The starting design is a 118-residue nanobody that sits against helices and an adjoining loop of its target, a putative chorismate mutase.

Target sequence: MDLADIRREIDQVDDELVNLLEKRMELVSQVVAYKQSSGRAILDRAREQAILDKVAAHVENKQYVETIVDSFADLMRHSREYQNKNLS

Starting nanobody: EVQLVESGGGLVQPGGSLTLSCAASGFTFSDSDMAWYRQAPGKKRELVAAIDYLGNTDYMDSVKGRFTISRDNAKNSVYLQMNSLRAEDTAVYYCARDPPSRFKEISWGQGTLVTVSS

Backbone model:
């Protein structure tokens, strides 16, 4: 497989990732609505650590574990940014 | 060279108040998640309060309603306002740069002693 073929495969994976990220943001928006009505804090350190531990355990090829876990930490960071903007 | 310098510890009576301060340098403070930890003699170090780079906070249950973590990005500083202090709050308190990834190391200050005693 040459570089052009590899990049086409990555592009297909990225399309799937966009769809999943959009679905994730739909659920985050439901979390925002819940937090507005309940007064719960945006930051939950125990929940975030539990998510990262679960991600690390699910990664089969441990060569990628640090990169994938850090990527999920960034997803949650951006999710908190979205929540901050939409809780007023 | 990350540096975190705590101050404001001391001896206080039960029911009293203290404000801890942490001056930070050697990193981009405004992008960093910060926390206060504490360690009592013979106990494990435990998270007390956390504040992310956006200002969102989280607290351990036993300090909720009594302690307030805050940050001032212009002064590169983190604070812990401690009210209604109890004997069980006696510990060395550490300021920490506490990144969100389990694969990044926590940076620690030297600590400041808080003693709550009648």
């Amino acid at each position: 497989m040459d570089l052009a073929d590899i990049r086409r495969e990555i592009d297909q994976v990225d399309d799937e990732l966009v769809n999943l990220l959009e679905k994730r943001m739909e659920l985050v928006s439901q979390v925002v609505a819940y937090k507005q009505s309940s007064g719960r804090a945006i930051l939950d350190r125990a929940r975030e650590q539990a998510i990262l531990d679960k991600v690390a355990a699910h990664v089969e090829n441990k060569q990628y574990v640090e990169t994938i876990v850090d990527s999920f930490a960034d997803l949650m960071r951006h999710s908190r940014e979205y929540q901050n903007k939409n809780l007023s | 060279e990350v540096q975190l310098v705590e101050s404001g510890g001391g001896l206080v009576q039960p029911g009293g108040s203290l404000t801890l301060s942490c001056a930070a340098s050697g990193f981009t403070f405004s992008d960093s998640d910060m926390a206060w930890y504490r360690q009592a003699p013979g106990k494990k170090r435990e998270l007390v309060a956390a504040i992310d780079y956006l200002g969102n906070t989280d607290y351990m249950d036993s300090v909720k309603g009594r302690f307030t973590i805050s940050r001032d990005n212009a002064k590169n500083s983190v604070y812990l306002q401690m009210n209604s202090l109890r004997a069980e709050d006696t510990a060395v308190y550490y300021c920490a740069r506490d990144p969100p990834s389990r694969f990044k190391e926590i940076s620690w200050g030297q600590g400041t002693l808080v003693t709550v005693s009648s």

Every structure and every effect on binding described here comes from computation, not from experiment. Residues are numbered sequentially along each chain, not by an antibody scheme.

In the binder's CDR2, D52 forms a salt bridge with target R80, while Y53 and L54 cover the patch of target R77, R80 and E81. Binder N56 and D58 lie along the target stretch from I42 to R45, and binder L47 and A50 rest against that arginine. From CDR3, D98 pairs with target R45, P100 touches target A73, S101 hydrogen-bonds to target D70, R102 pairs with target D53, and F103 lies on target V65, E66 and V69.

Each candidate is made from the best design so far, called the reference, and compared with it. At first, the reference is the starting design.

## Candidate 1

What does N56→V do in the binder's CDR2?

Prediction: Predicted affinity is far lower. The asparagine rests on target I42 and L43, and with valine the nanobody cannot be placed reliably. Although these neighbors are hydrophobic, a side chain that branches close to the backbone may fit poorly in this part of CDR2.

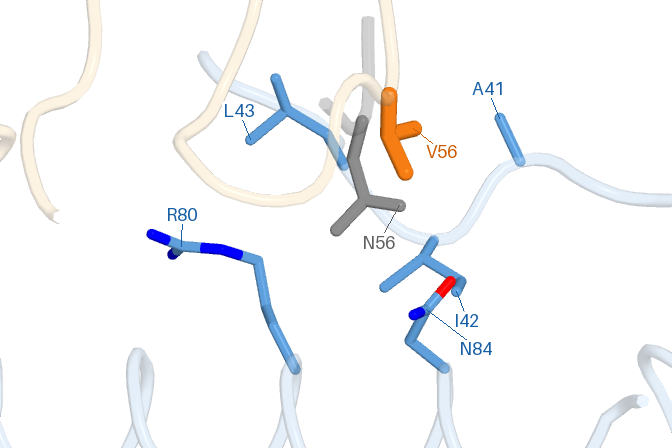
N56→V is shown with the old side chain in gray, the new one in orange, and target I42, L43, R80 and N84 in blue. In every panel, a dashed line is a polar contact in that particular model; only those that persist from model to model count as bonds in the text.

## Candidate 2

How does the binder respond to D98→A in CDR3?

Prediction: The swap is computed to be unfavorable. Aspartate makes a salt bridge with target R45, which alanine has no charge to supply. No dependable complex emerges, so the missing charge pair is a likely cause rather than a demonstrated one.

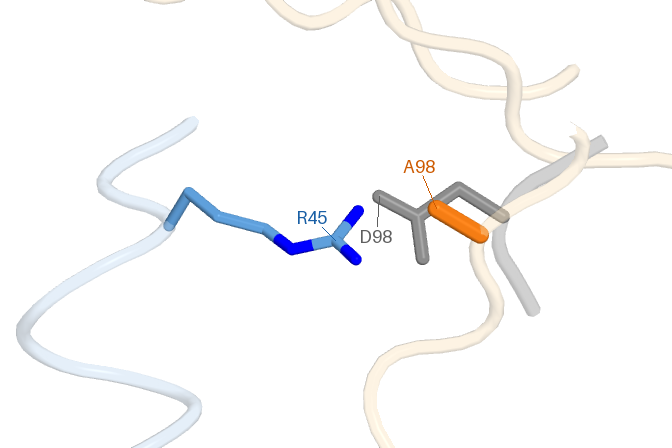
D98→A is shown beside target R45.

## Candidate 3

What follows from R102→H, further along CDR3?

Prediction: Computed affinity is about the same. The salt bridge to target D53 goes, and histidine instead hydrogen-bonds to target Q49, leans on L52 and V69, and makes a backbone hydrogen bond with D70. Elsewhere, target R77 gains a backbone hydrogen bond with binder D31 and a salt bridge with binder D33. These contacts bring no net advantage, and the swap is not kept.

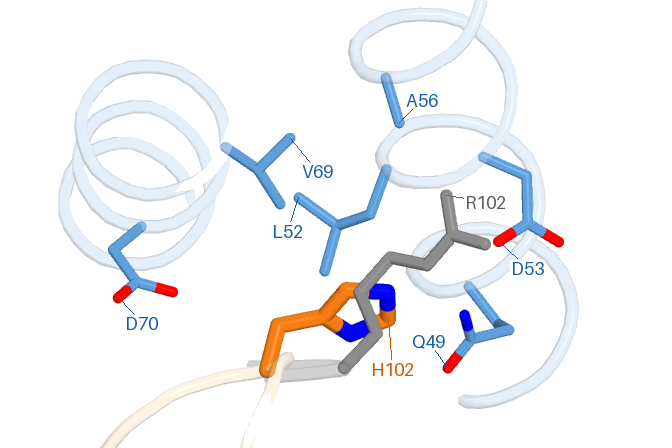
R102→H appears among target Q49, L52, D53, V69 and D70.

## Candidate 4

What if the same position takes a larger ring, R102→Y?

Prediction: The modelled effect on binding is neutral. Tyrosine lies against target D53 where arginine paired with its charge, and binder A50 loses touch with target R45. The salt bridge at position 102 therefore seems dispensable.

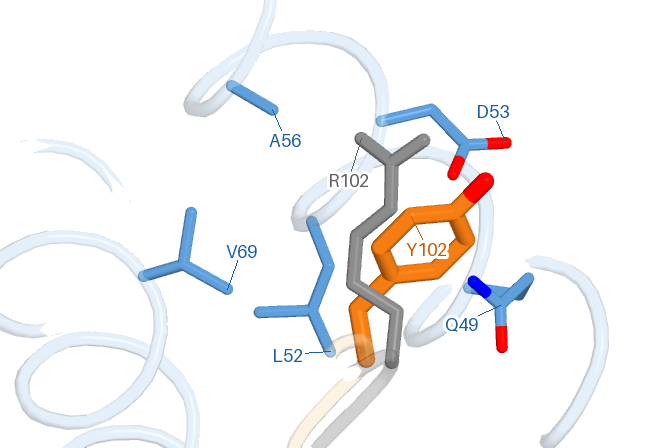
R102→Y is drawn with target Q49, L52, D53, A56 and V69.

## Candidate 5

How does L54→H in CDR2 fare?

Prediction: This candidate has lower predicted affinity. Leucine lies across target R80 and E81, whereas the histidine variant has no trustworthy placement. Charged side chains have nonpolar stems, and leucine may cover these better than a polar ring can.

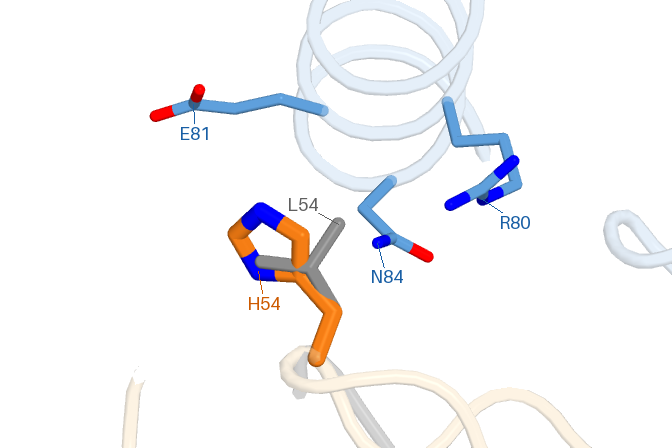
L54→H is shown near target R80, E81 and N84.

## Candidate 6

What is the effect of S101→H in CDR3?

Prediction: Predicted affinity holds about level. Histidine keeps serine's hydrogen bond to target D70 and also presses against V69 and D70. Binder D31 and D33 engage target R77, and binder Y37 hydrogen-bonds to target R45. The contacts do not explain why these additions bring no gain.

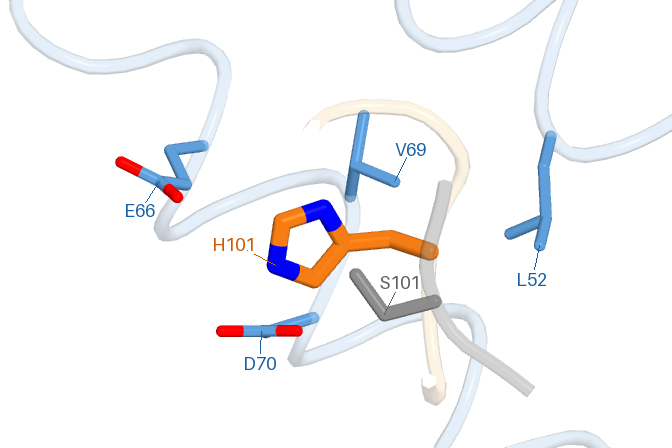
S101→H is pictured with target L52, E66, V69 and D70.

## Candidate 7

What happens when D52→N turns a binder acid into its amide?

Prediction: Computed affinity is lower. Aspartate forms a salt bridge with target R80, and with asparagine the binding arrangement becomes uncertain. Because the two side chains are nearly the same size and shape, the negative charge is probably what matters.

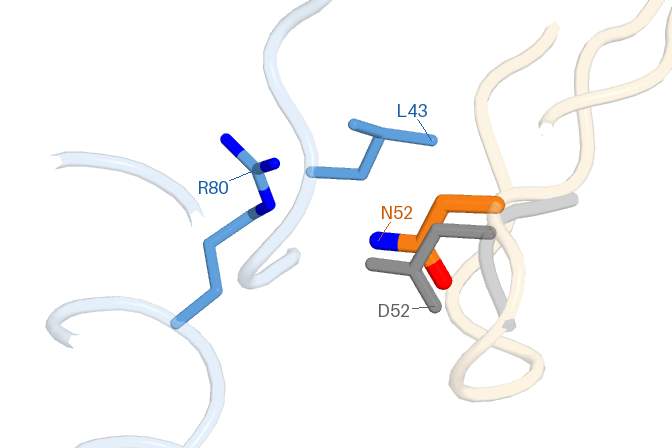
D52→N is shown with target L43 and R80.

## Candidate 8

How does the binder fare with S101→G?

Prediction: Expected affinity is essentially unchanged. Glycine gives up the hydrogen bond to target D70 and only grazes target L52 and A73. Since both histidine and glycine are tolerated, the side chain here seems to contribute little.

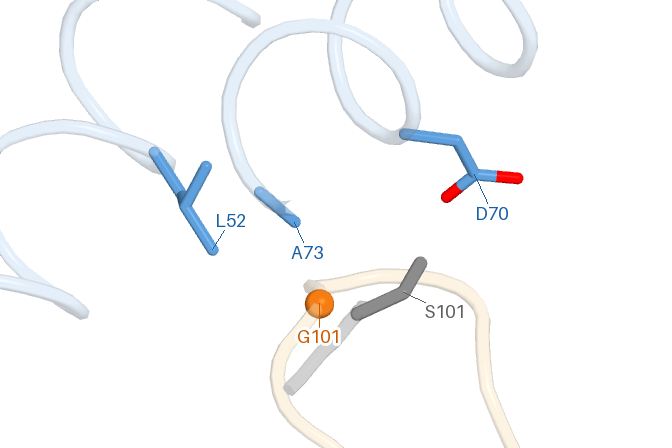
S101→G appears near target L52, D70 and A73.

## Candidate 9

Back in CDR2, what does N56→S do?

Prediction: Serine is computed to be unfavorable. Asparagine sits against target I42 and L43, but the variant's position is too uncertain to assign contacts. As neither valine nor a small polar residue substitutes well, asparagine's particular shape or backbone preferences may be important.

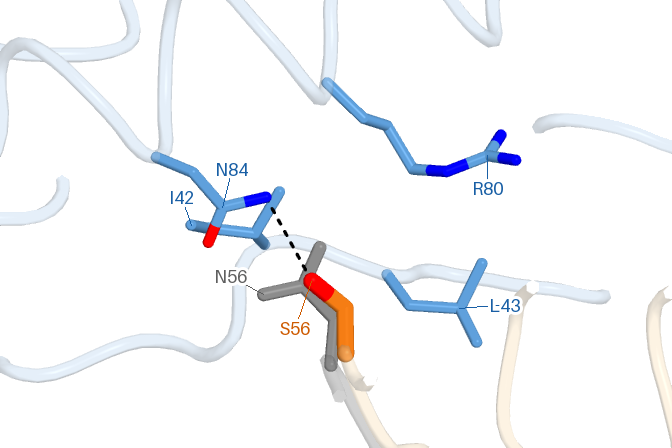
N56→S is drawn with target I42, L43, R80 and N84.

## Candidate 10

What comes of exchanging one positive binder residue for another, R102→K?

Prediction: Modelled affinity hardly moves. Lysine does not keep the salt bridge to target D53 and merely brushes target A56, while binder D31 and D33 pick up target R77. Like histidine and tyrosine, it suggests a permissive position.

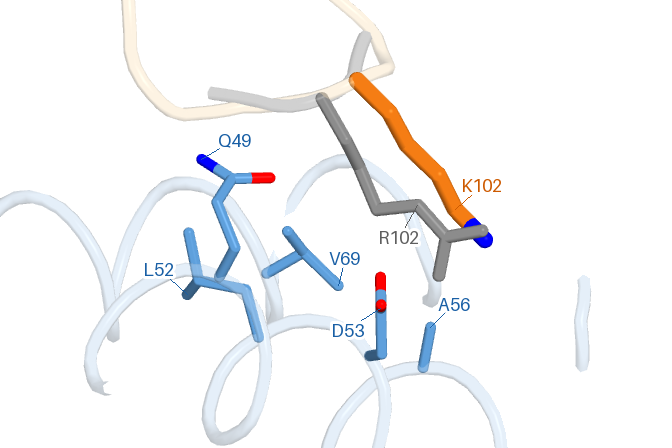
R102→K is shown among target Q49, L52, D53, A56 and V69.

## Candidate 11

What is the result of D52→R in the binder's CDR2?

Prediction: The swap is computed to be strongly unfavorable. A positive side chain replaces the acid that paired with target R80, and no credible binding arrangement results. Repulsion and extra bulk could explain why this costs more than the neutral asparagine does.

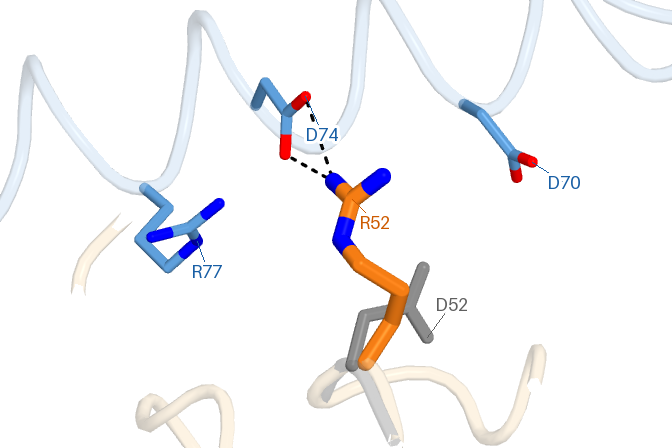
D52→R is shown with the old binder laid onto the new pose, alongside target D70, D74 and R77.

## Candidate 12

How does CDR2 respond to D52→P + L54→Y + T57→F?

Prediction: Predicted affinity is much lower. In the reference, binder D52 pairs with target R80, L54 covers target R80 and E81, and T57 skims target A41 and L43. The new residues cannot be located with confidence. Losing the acid plausibly contributes, given the other swaps at position 52, but the individual effects cannot be separated.

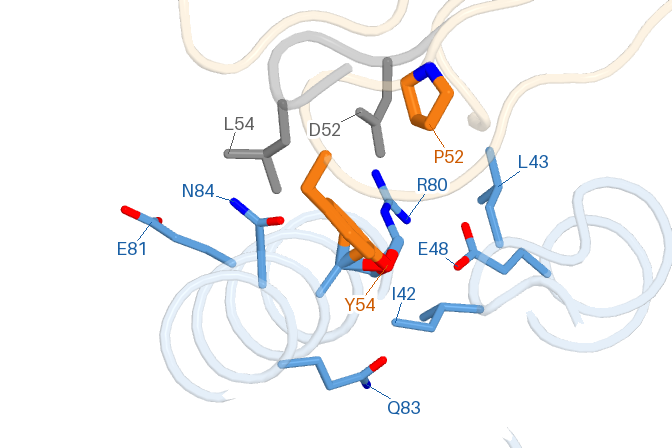
L54→Y and D52→P are drawn with target residues including I42, L43, R80 and E81.

## Candidate 13

What does P100→V do in CDR3?

Prediction: Predicted affinity is higher, and this candidate replaces the starting design as the reference. Proline touches target A73, whereas valine nestles against target R45, E48 and Q49. Binder D98 adds a backbone hydrogen bond to target R45, and binder D31 and D33 engage target R77.

Removing proline's ring may free the loop to settle against the helix that carries R45. The R77 contacts are a less likely explanation, since they also appear in neutral candidates.

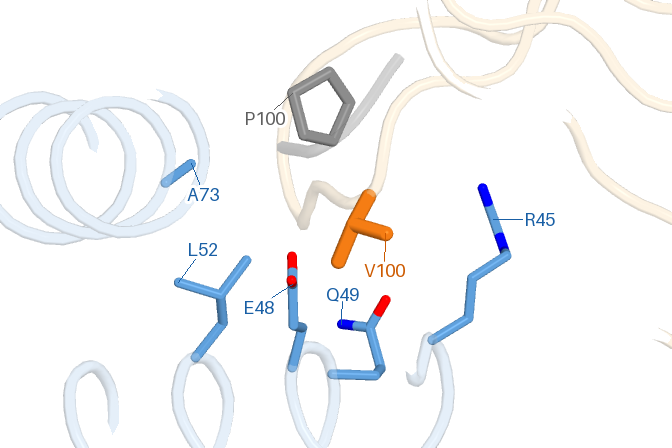
P100→V is shown with target R45, E48, Q49, L52 and A73.

## Candidate 14

With V100 in place, what follows from A50→V + K104→R + E105→K in the binder?

Prediction: The combination is computed to be favorable, and all three swaps are carried forward. Alanine at 50 touches target R45, and valine also reaches target L43. Lysine at 104 only brushes target D70, while arginine lies against it and forms salt bridges with target D70 and D74. Position 105 has no lasting target contact before or after.

Binder V100 gains contact with target L52, and S101 hydrogen-bonds to target D70. Binder R102 leaves L52, and the backbone hydrogen bonds from D98 to target R45 and from S101 to target Q49 disappear. Fuller packing and better charge pairing may both help, but no single swap can be credited.

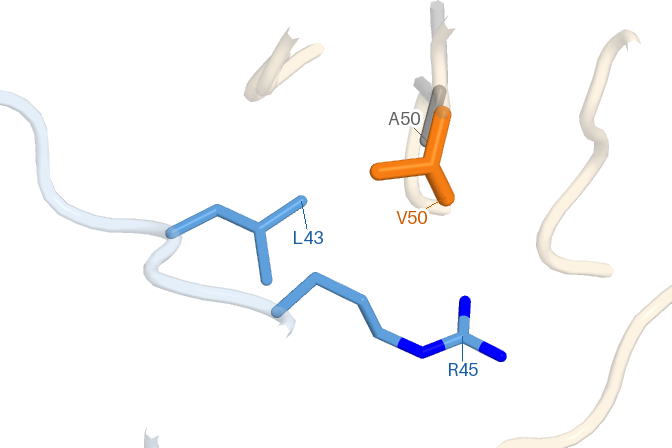
A50→V is pictured beside target L43 and R45.

## Candidate 15

How does the new reference respond to D58→A in CDR2?

Prediction: Computed affinity is far lower. Aspartate rests on target L43 and R45 and hydrogen-bonds to the R45 backbone, although it sits near the like charge of target D44. Alanine scarcely reaches L43. Binder V50 also loses target R45, while Y53 gains a hydrogen bond to the backbone of target R77. The lost contacts apparently outweigh any relief from repulsion.

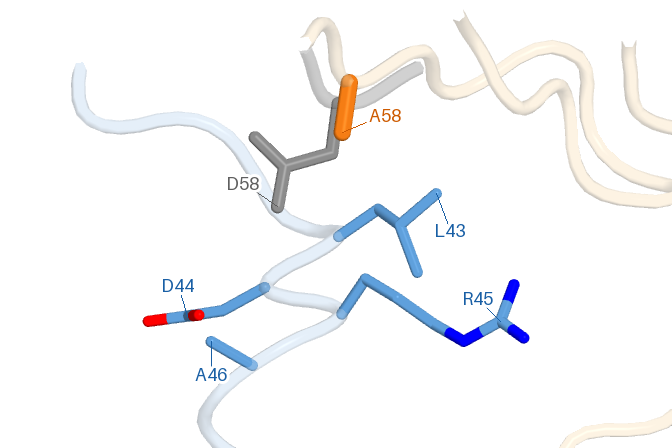
D58→A is shown against target L43, D44, R45 and A46.

## Candidate 16

What about D58→Y at the same binder position?

Prediction: Predicted affinity is on a par with the reference, which keeps its aspartate. Tyrosine lacks the hydrogen bond to the target backbone but spreads over target L43, D44 and R45 with no like charge. Taken with alanine, this suggests that the position needs enough side chain to reach the target, though not necessarily an acid.

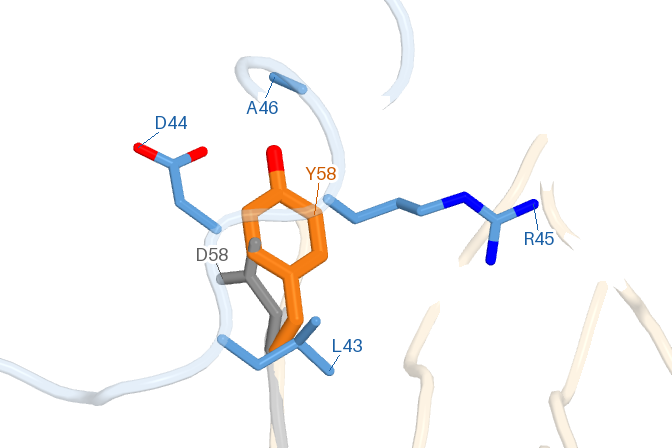
D58→Y appears with target L43, D44, R45 and A46.

## Candidate 17

What happens with V100→P in the current CDR3?

Prediction: Restoring proline is computed to be unfavorable, so valine stays. Contact with target R45, E48, Q49 and L52 gives way to contact with A73, and binder D33 loses a salt bridge to target R80. Valine's predicted advantage thus persists alongside the later swaps, probably through its fit against that helix.

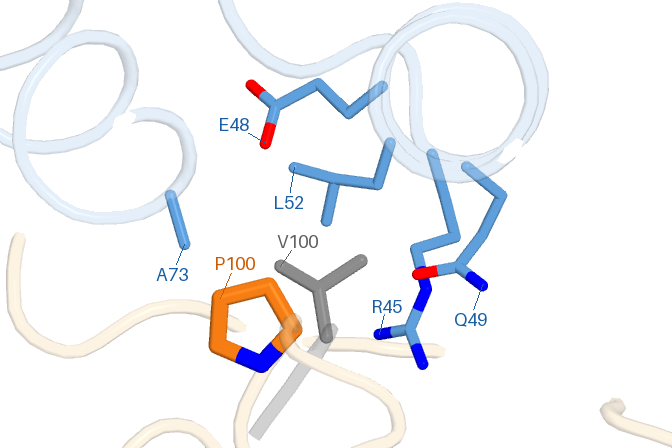
V100→P is drawn among target R45, E48, Q49, L52 and A73.

## Candidate 18

What does Y53→D do in the binder's CDR2?

Prediction: Modelled affinity is higher, and the swap is kept. Tyrosine lies against target R77, whereas aspartate forms a salt bridge with it. Binder L54 now also touches R77, and D98 regains its backbone hydrogen bond to target R45. Binder D31 loses its bond to R77, and D33 its salt bridges to target R77 and R80. An acid at position 53 may be better placed to serve this positive patch.

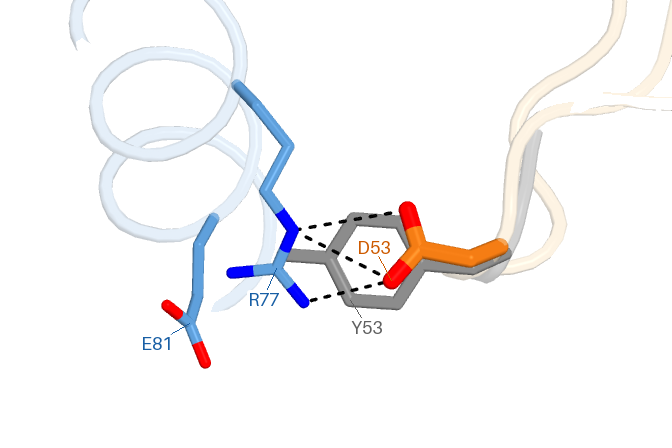
Y53→D is shown next to target R77 and E81.

## The final design and what the target wants

Candidate 18 is the best design overall, carrying A50→V + Y53→D + P100→V + K104→R + E105→K. Its predicted affinity is far higher than that of the starting design, and confidence in its modelled interface is moderate.

Final nanobody: EVQLVESGGGLVQPGGSLTLSCAASGFTFSDSDMAWYRQAPGKKRELVAVIDDLGNTDYMDSVKGRFTISRDNAKNSVYLQMNSLRAEDTAVYYCARDPVSRFRKISWGQGTLVTVSS

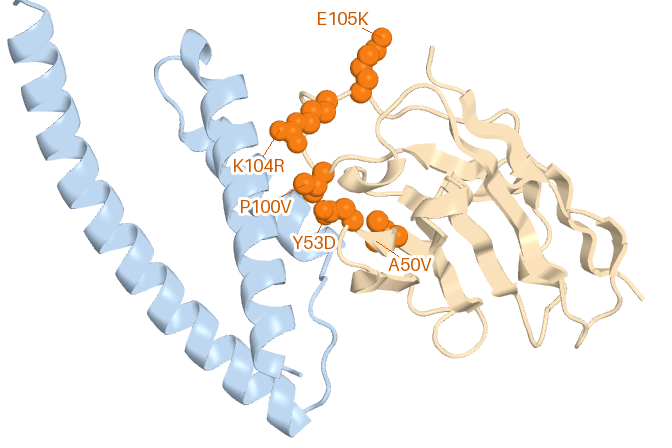
The whole final complex is shown with the target in pale blue, the binder in pale orange, and side chains that differ from the start as orange spheres.

The predictions favor binder acids facing the target's arginines: D52 at R80, D53 at R77 and D98 at R45. Around these charge pairs they favor close packing, with binder L54 across target R77, R80 and E81, binder N56 on target I42 and L43, and binder V100 against target R45, E48, Q49 and L52. Binder position 58 appears to need a side chain that reaches target L43 and R45, as aspartate and tyrosine both do.

Binder V50 on target R45 and binder R104 at target D70 and D74 are supported only as a group with K105. Binder F103 stays on target V65, E66 and V69, but no swap tests it. Positions 101 and 102 accept every replacement tried without a predicted gain.

The predictions argue against removing the binder's negative charge at 52 or 98, and especially against reversing it at 52. They also disfavor histidine at 54, valine or serine at 56, alanine at 58 and proline at 100.